Designing a minibinder against OppD

The surface this binder covers on OppD, an oligopeptide transport ATP-binding protein from Actinomycetes, runs from a largely hydrophobic patch of helices across several strands and their adjoining loops. The binder has 72 residues, with a short strand near its N-terminus followed by three helices. All structures here are computed, and every effect on binding is inferred from those models rather than measured.

Target sequence: MISVRAQIFDIFDTHRPGMSRKAKTARAEELLTLVGVDPSRLSSFPHELSGGMRQRMMIAMALALDPQVMIMDEPTTALDVVVQRGIIREIMRLREKLGFAVIFITHDLPMLIEISDRIAIMLQGQIVEEGTAEEIYRDPQHEYTRRLLSSFPSLKGERGDFVRTGVSQEGVR

Starting binder: MPVYVAPEGGGRPTADDLAVLAEAIEDPVLRRALEAYVRVYRRLEGQEELSPWDRTYRILKLLIEVEEEDRQ

Backbone model:
């Protein structure tokens, strides 16, 4: 069983051999602060963290090497809606602050429409539709895209006030 | 910024799915990043499932190794 600190330090050691313990500690604490987690959590084990805090820590690990592009592969699976919205907002805030680009891989199309510039929809190994978020929302062309859009729950907007951002459950074809 | 919707059925995309997505990306910085991710993702396909944490840790370690090999 390996602590969060040990795993983050191992990432540093793999990429930048020769970092002093002091430098690794300072950087790890900075990363946790960036994602809104108390640096004391470095001594925790991953299973001791709440789902939302664990997700924030995984983001911190990904930021450890100052990437130009962050790939978020199903970043909110198994989290409740309130926690999901918080994580997405944090990723967007970090993007603005740090200047990296983001690629989201997810099946939550209504969320993507709210936050994304461009969207590609894949079905059975092929891109069946691609366009700006506005184009996808206003004039979905493929039946699969329409089906994904029709599944958006209106409750999504109660906490984040995103009901007015252009998604609807009751669309017709 | 390009984004991707997972294949029908809610399952995890295959490495081949992600390679198709990478080919569709015009921005070379984004394309190279996703291509590197595909190489690592492919190494993990078919292996025992890892927790999201352990998977992220493994992916980051592998990405560093792949980038090191490319510089050689």
């Amino acid at each position: 069983m390996i602590s969060v600190r040990a795993q983050i330090f191992d990432i540093f050691d793999t990429h930048r051999p020769g970092m002093s313990r002091k430098a690794k500690t300072a950087r790890a604490e900075e990363l946790l602060t960036l994602v809104g987690v108390d640096p004391s959590r470095l001594s925790s084990f991953p299973h001791e963290l709440s789902g939302g805090m664990r997700q924030r820590m995984m983001i911190a690990m990904a930021l450890a090497l100052d990437p130009q592009v962050m790939i978020m592969d199903e970043p909110t699976t198994a989290l409740d809606v309130v926690v999901q919205r918080g994580i997405i907002r944090e990723i967007m805030r970090l993007r603005e602050k740090l200047g990296f680009a983001v690629i989201f891989i997810t099946h939550d199309l209504p969320m993507l429409i709210e936050i994304s510039d461009r969207i590609a929809i894949m079905l059975q190994g092929q891109i069946v539709e691609e366009g700006t978020a506005e184009e996808i929302y206003r004039d979905p062309q493929h039946e699969y895209t329409r089906r994904l859009l029709s599944s958006f729950p209106s409750l999504k907007g109660e906490r984040g006030d995103f009901v007015r951002t252009g998604v609807s459950q009751e669309g017709v074809r | 910024m390009p984004v991707y919707v997972a294949p029908e059925g809610g399952g995890r995309p295959t490495a081949d799915d992600l390679a198709v997505l990478a080919e569709a990306i015009e921005d070379p910085v984004l394309r190279r990043a996703l291509e590197a991710y595909v190489r690592v993702y492919r190494r993990l396909e078919g292996q025992e499932e890892l927790s999201p944490w352990d998977r992220t840790y493994r992916i980051l370690k592998l990405l560093i190794e792949v980038e090191e090999e490319d510089r050689q």

Mutations always refer to the binder. Each mutant is made from and compared with the parent sequence, the best design up to that point.

Problem 1. What do Tyr57Asn and Leu60Met, both in helix 3, do to binding? Solution. Predicted binding is reduced, and the parent sequence stays. Tyr57 lies against target Gln7 and Ile11 and hydrogen-bonds to Asp10, whereas Asn57 only grazes Gln7. Leu60 rests on target Met61 and Ala62, but Met60 makes only glancing contact. Neighbouring binder residues also lose packing, suggesting that helix 3 sits less snugly.

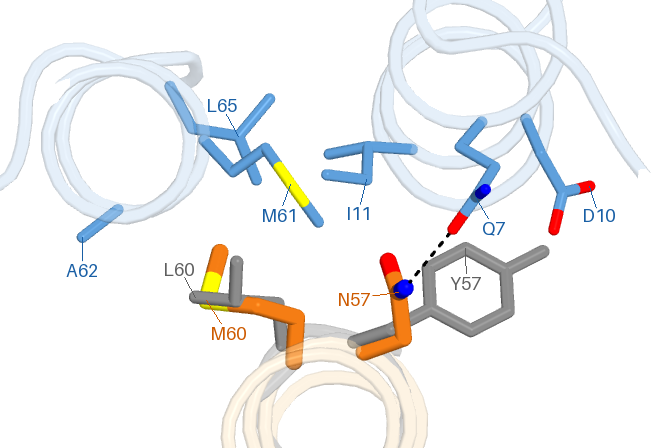
Tyr57Asn and Leu60Met near target Gln7, Asp10, Ile11 and Met61, with old side chains gray, new ones orange and target residues blue. Here and below, any dashes link polar atoms that lie close in one sampled model; only those that persist from model to model count as bonds in the text.

Problem 2. How does the binder fare with Val3Gln in the strand and Trp53Gln in helix 3? Solution. It is predicted to bind worse, so neither is kept. Trp53 spreads across target Val4, Gln7, Pro46, Arg54, Met57, Met58 and Met61, and hydrogen-bonds to Gln7. The smaller, polar Gln53 retains just Pro46, Arg54 and Met58. That lost coverage is a likely cause, though Gln3 also gives up valine's light contacts.

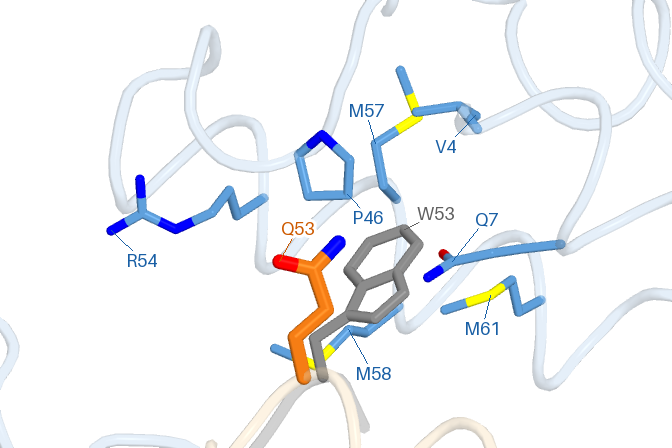
Trp53Gln among target Val4, Gln7, Pro46, Arg54, Met57, Met58 and Met61.

Problem 3. What follows from Leu34Arg in helix 2 and Pro52Arg in helix 3? Solution. The pair is predicted to diminish binding greatly and is dropped. In the parent sequence, Leu34 brushes target Ile71 and Ile103, and Pro52 meets target Met58. The mutant cannot be placed reliably, so its contacts are unknown. Long, charged side chains plausibly suit these nonpolar neighbours poorly.

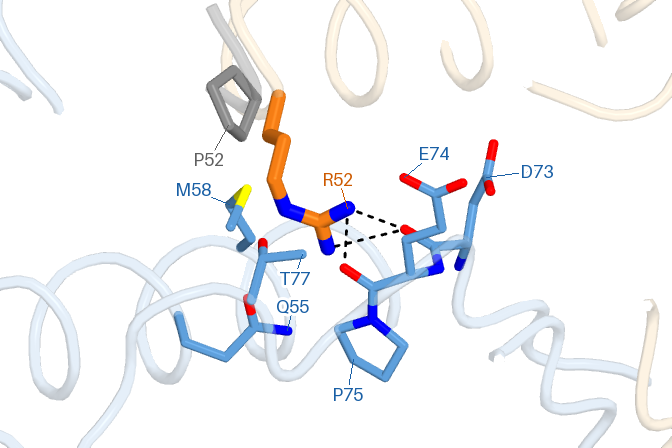
Pro52Arg with target Gln55, Met58, Asp73 and Glu74.

Problem 4. What is the effect of Tyr4Gly and Ala6Tyr in the strand? Solution. Predicted binding is improved, and this mutant becomes the parent sequence. Tyr4 makes only faint contacts, but Gly4 forms backbone hydrogen bonds with target Arg118 and Ala120. Ala6 meets target His107 and hydrogen-bonds to Tyr144; Tyr6 trades that bond for backbone pairing with Ala120 and Met122, and adds packing with Leu109, Ile121 and Leu148. Together, the mutations appear to let the strand settle into the target's sheet.

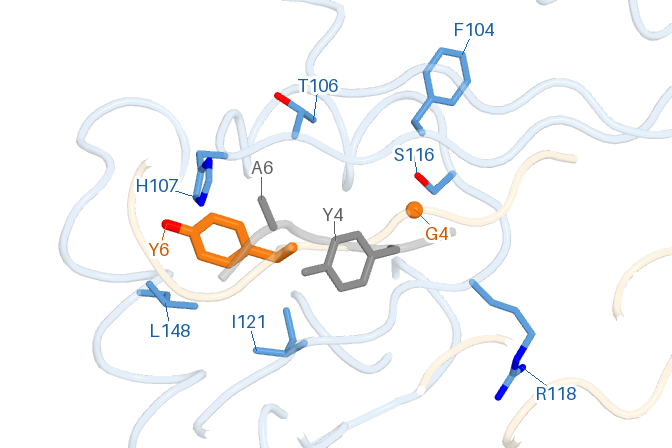
Tyr4Gly and Ala6Tyr near target Phe104, His107, Arg118, Ile121 and Leu148.

Problem 5. How do Arg12Tyr and Pro13Ala, in the loop after the strand, affect binding? Solution. They are predicted to boost binding, and both join the parent sequence. Tyr12 gives up arginine's salt bridge to target Asp73 but lies against Asp73 and Glu74. Ala13 keeps proline's contact with target Ile105 and adds a backbone hydrogen bond to Asp73. Alanine has the backbone NH that proline lacks, which may account for the gain.

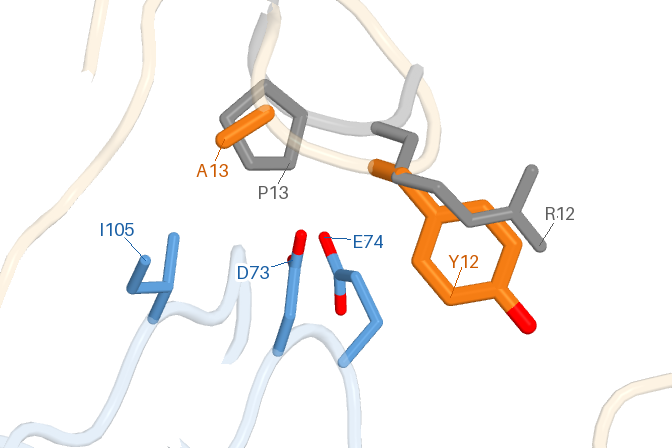
Arg12Tyr and Pro13Ala beside target Asp73, Glu74 and Ile105.

Problem 6. What happens with Tyr6Val in the strand and Glu8Leu, Gly9Asn and Ala13Ile in the loop? Solution. This mutant is predicted to bind worse and is set aside. Val6 keeps its backbone pairing but no longer reaches target His107, Leu109 or Leu112. Leu8 moves from target Leu123 and Gln124 to Tyr144. Asn9 and Ile13 lose backbone hydrogen bonds to target His107 and Asp73, respectively. Any of these changes could contribute.

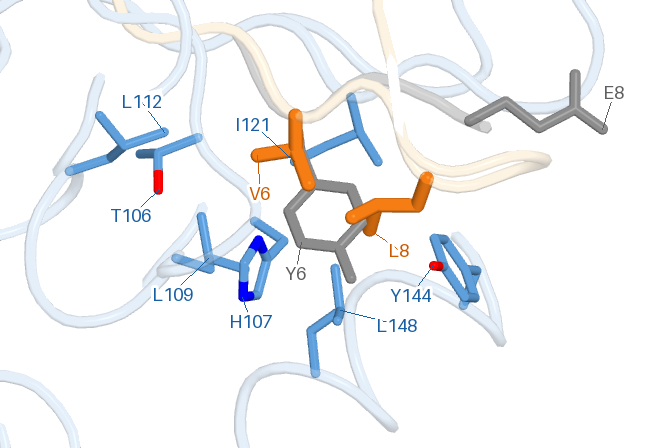
Tyr6Val and Glu8Leu near target His107, Leu109, Leu112 and Tyr144.

Problem 7. Do Val29Ile in helix 2 and Tyr57Leu in helix 3 alter binding? Solution. Predicted binding is essentially unchanged, and the parent sequence stands. Ile29 meets target Gln68 as valine does. Leu57 loses the hydrogen bond to target Asp10 but keeps Gln7 and Ile11 and adds Met61. Set beside asparagine in mutant 1, this suggests that nonpolar packing matters more here than the hydroxyl.

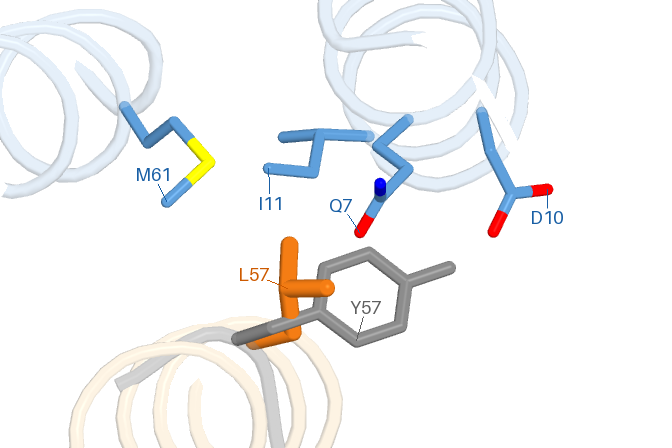
Tyr57Leu beside target Gln7, Asp10, Ile11 and Met61.

Problem 8. What comes of the loop mutations Gly9His and Ala13Asn? Solution. They are predicted to diminish binding and are not kept. Gly9's backbone hydrogen bond to target His107 gives way to a faint touch. Asn13 holds neither target Asp73 nor Ile105, and binder Tyr12 also leaves Asp73. Larger side chains may keep this loop from lying close to the target.

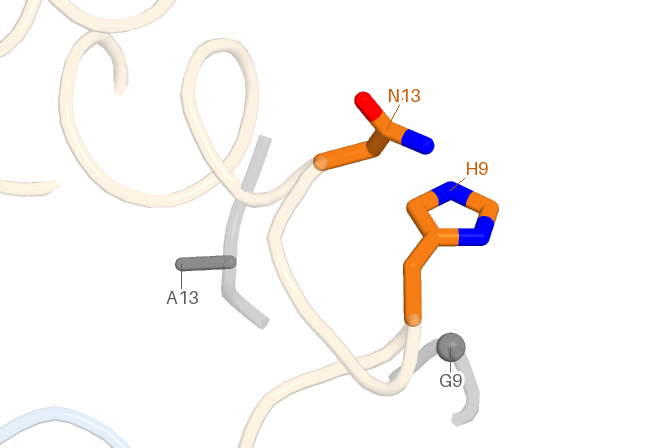
Gly9His and Ala13Asn, with no target residue close enough to be drawn.

Problem 9. What do Leu21Asp in helix 1 and Tyr41Gly in helix 2 do? Solution. Predicted binding is sharply reduced, so the parent sequence remains. Leu21 lightly touches target Ile103, Ala120 and Ile127, and Tyr41 hydrogen-bonds to target Asp73; neither replacement has a lasting contact. Binder Tyr12 and Ala13 also let go of Asp73, despite new contacts elsewhere. A charge in nonpolar surroundings and a flexible glycine in a helix may both unsettle the binder's shape.

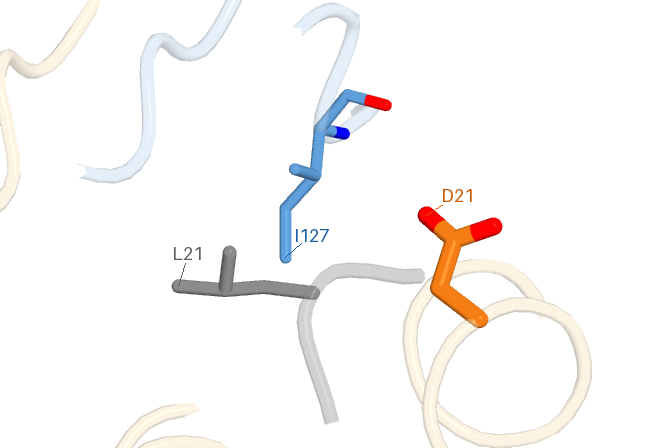
Leu21Asp near target Ile127.

Problem 10. How does Ala13Arg in the loop, combined with Leu30Ile in helix 2, perform? Solution. The combination is predicted to bind worse and is discarded. Ile30 keeps target Val69 and adds Ala101, while Arg13 loses both Ile105 and the hydrogen bond to Asp73. Position 13 is the likelier cause, since isoleucine and asparagine there lose the same bond.

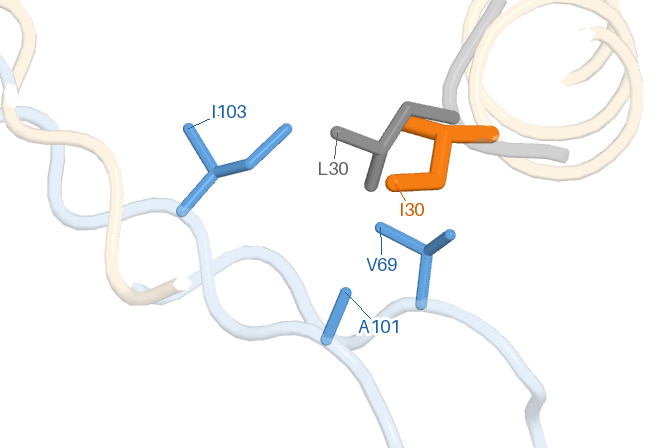
Leu30Ile beside target Val69, Ala101 and Ile103.

Problem 11. What results from Met1Gln and Pro2Met at the N-terminus, Pro7Arg just after the strand, and Asp17Glu in helix 1? Solution. The mutant is predicted to bind better and takes over as the parent sequence. Gln1 leaves target Asp117 to pair its backbone with Val102. Met2 keeps the backbone bond to target Asp117, adds one to Arg118, and trades Met92 and Phe104 for Val102, Ile115 and Ser116. Arg7 loses proline's contacts with target His107 but pairs with the Thr106 backbone. Glu17 meets target Met122, as aspartate does. Removing the prolines plausibly extends strand pairing, though no mutation is tested alone.

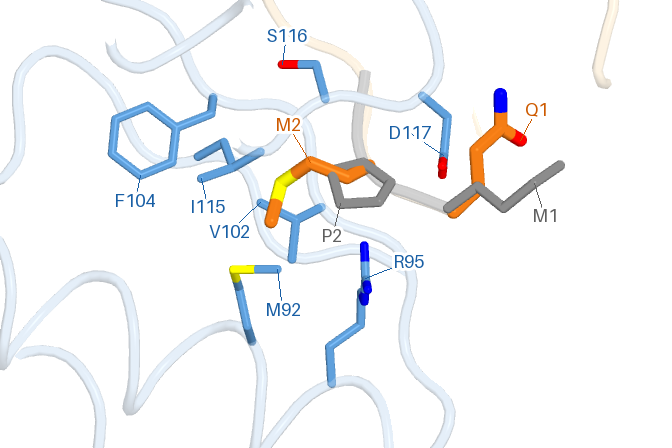
Met1Gln and Pro2Met near target Arg95, Val102, Ile115, Ser116 and Asp117.

Problem 12. What is the effect of Glu8Gln in the loop and Glu17Gln in helix 1? Solution. Predicted binding stays about level, and the parent sequence is retained. Gln8 loses the hydrogen bond to target Tyr144, Gln17 still rests on Met122, and binder Arg7 gains a salt bridge to target Glu74. Neither negative charge seems essential.

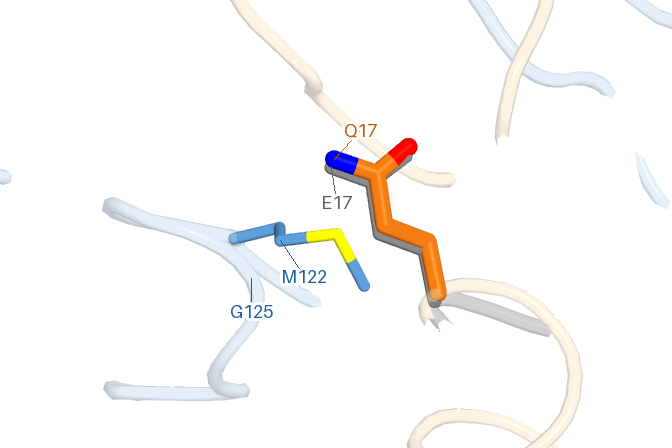
Glu17Gln beside target Met122 and Gly125.

Problem 13. How do Tyr6Ser in the strand and Leu30Tyr in helix 2 fare? Solution. The mutant is predicted to bind about as well, and the parent sequence stays. Ser6 loses target His107, Leu109 and Leu148 but keeps Ile121 and the backbone pairing. Tyr30 swaps target Val69 for Ala101 while holding Ile103. The ring at position 6 thus looks dispensable, although new contacts from binder Val5 and Glu8 may compensate.

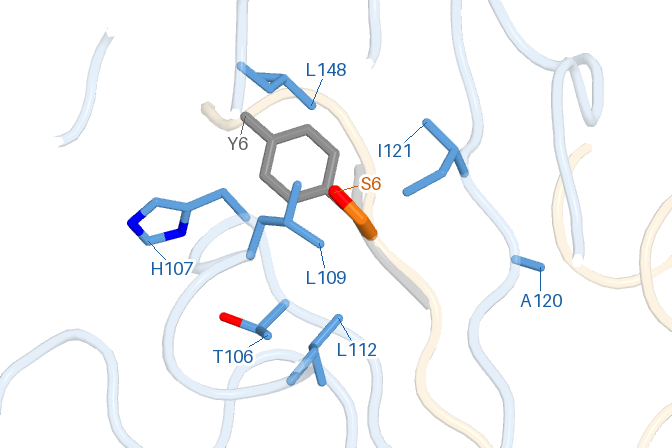
Tyr6Ser near target His107, Leu109, Ile121 and Leu148.

Problem 14. Do Gln1Glu and Met2Leu at the N-terminus make a difference? Solution. Predicted binding is about the same, so they are not adopted. Both positions keep their backbone hydrogen bonds. Glu1 adds contact with target Asp117, and Leu2 exchanges target Arg95 for Met92. Backbone pairing probably counts for more here than the exact side chains.

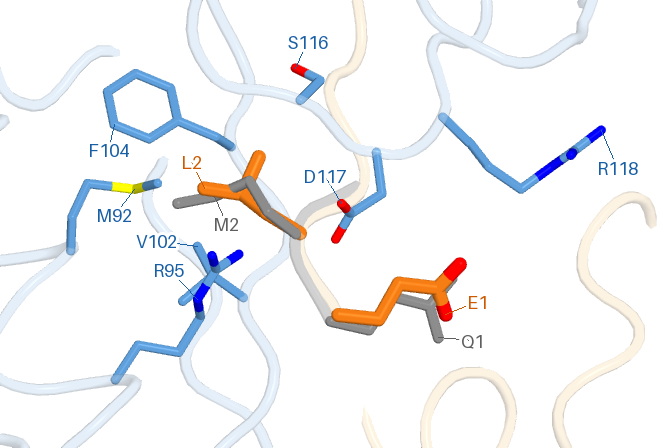
Gln1Glu and Met2Leu near target Met92, Arg95, Val102 and Asp117.

Problem 15. What follows from Val5Ile in the strand and Leu18Lys in helix 1? Solution. They are predicted to diminish binding and are left behind. Ile5 preserves valine's pairing with target Phe104 and Thr106 and its contact with Ile105. Lys18 replaces a light touch on Ile105 with a salt bridge to target Asp73, while binder Ala13 loses its bond to that aspartate. Lysine may displace the loop, and helix 2 also sheds some packing.

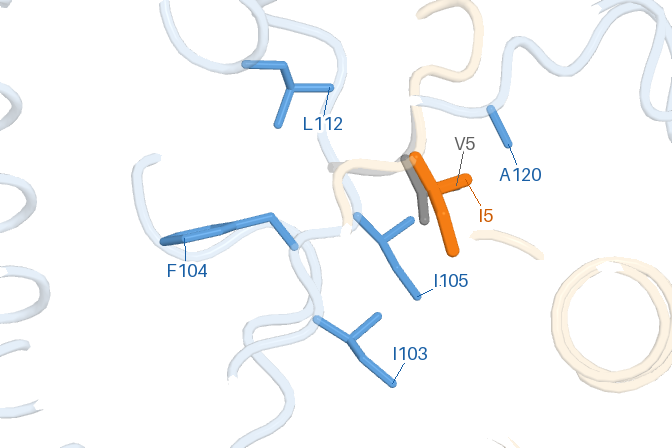
Val5Ile near target Ile103, Phe104 and Ile105.

Problem 16. What do Tyr6Phe in the strand, Arg7Tyr and Glu8Ala in the loop, and Tyr41Arg in helix 2 do together? Solution. Predicted binding is reduced, and the parent sequence holds. Phe6 reproduces tyrosine's contacts. Tyr7 keeps its backbone pairing but shifts from target Ile105 to Met122, and Ala8 loses the bond to target Tyr144. Arg41 turns a hydrogen bond with target Asp73 into a salt bridge, and binder Ala13 again loses that partner, which may explain part of the decline.

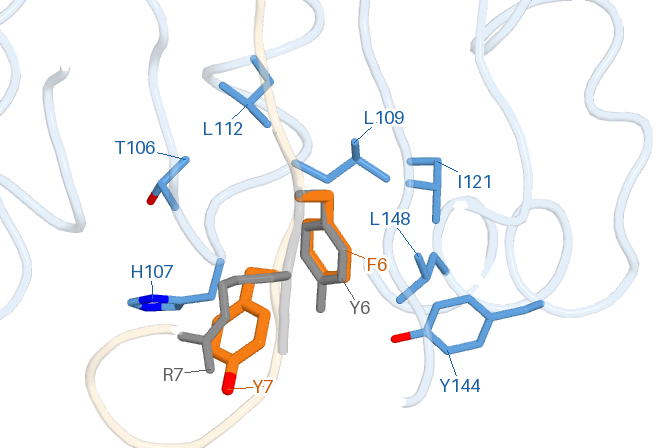
Tyr6Phe and Arg7Tyr near target Thr106, His107, Leu109 and Ile121.

Problem 17. How does the binder respond to Tyr6Leu in the strand, Glu8Asp in the loop, and Trp53Tyr and Ile64Glu in helix 3? Solution. Predicted binding is largely unchanged, and none is carried forward. Leu6 keeps its backbone pairing and trades target Leu148 for Asp108 and Leu112. Asp8 moves from target Tyr144 to Leu123 and Gln124. Tyr53 matches tryptophan's contacts, suggesting that either aromatic ring serves. Glu64 loses target Leu65 but hydrogen-bonds to His15.

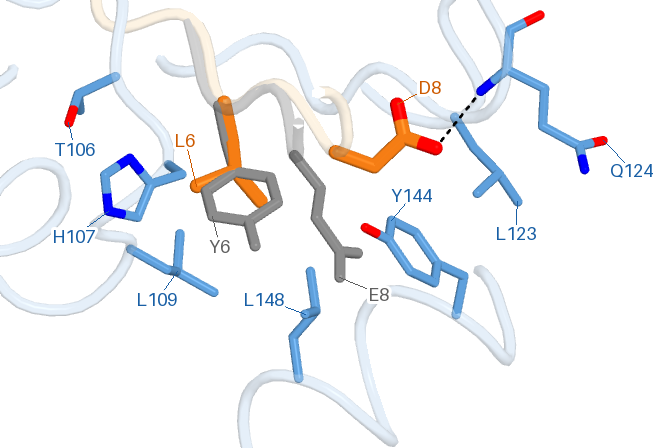
Tyr6Leu and Glu8Asp near target His107, Leu109, Leu123, Gln124 and Tyr144.

The best design is mutant 11, which also carries the mutations of mutants 4 and 5. It is predicted to bind far better than the starting binder, and its interface is modelled with confidence.

Final binder: QMVGVYREGGGYATADELAVLAEAIEDPVLRRALEAYVRVYRRLEGQEELSPWDRTYRILKLLIEVEEEDRQ

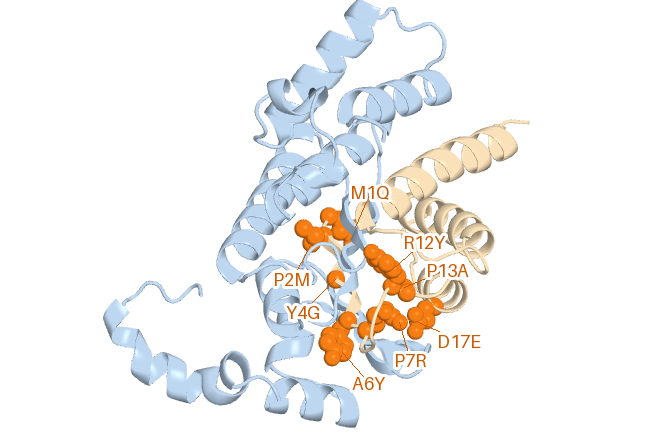
The final complex, with the target pale blue, the binder pale orange and side chains that differ from the start as orange spheres.

Against OppD, the predictions favor a binder whose first seven residues pair by their backbone with target Val102 to Thr106 on one side and Asp117 to Met122 on the other. They favor glycine at binder position 4 and no proline at 2 or 7, while position 6 accepts tyrosine, leucine or serine in the combinations tried.

At target Asp73, they favor a backbone hydrogen bond from a small residue, binder Ala13, supported by Tyr12 and Tyr41. Every mutant that loses this bond is predicted to bind worse, even with a new salt bridge to Asp73, so larger side chains at 13 and positive charges at 18 or 41 look best avoided. Glycine also seems worth keeping at 9.

On the target's helices, the predictions favor an aromatic ring at binder position 53, tyrosine or leucine at 57, and leucine at 60. Binder positions 21, 30 and 34 suit hydrophobic side chains facing the target's strands. The largest predicted losses come with Leu21Asp plus Tyr41Gly and Leu34Arg plus Pro52Arg, which argues against placing charges on these nonpolar surfaces.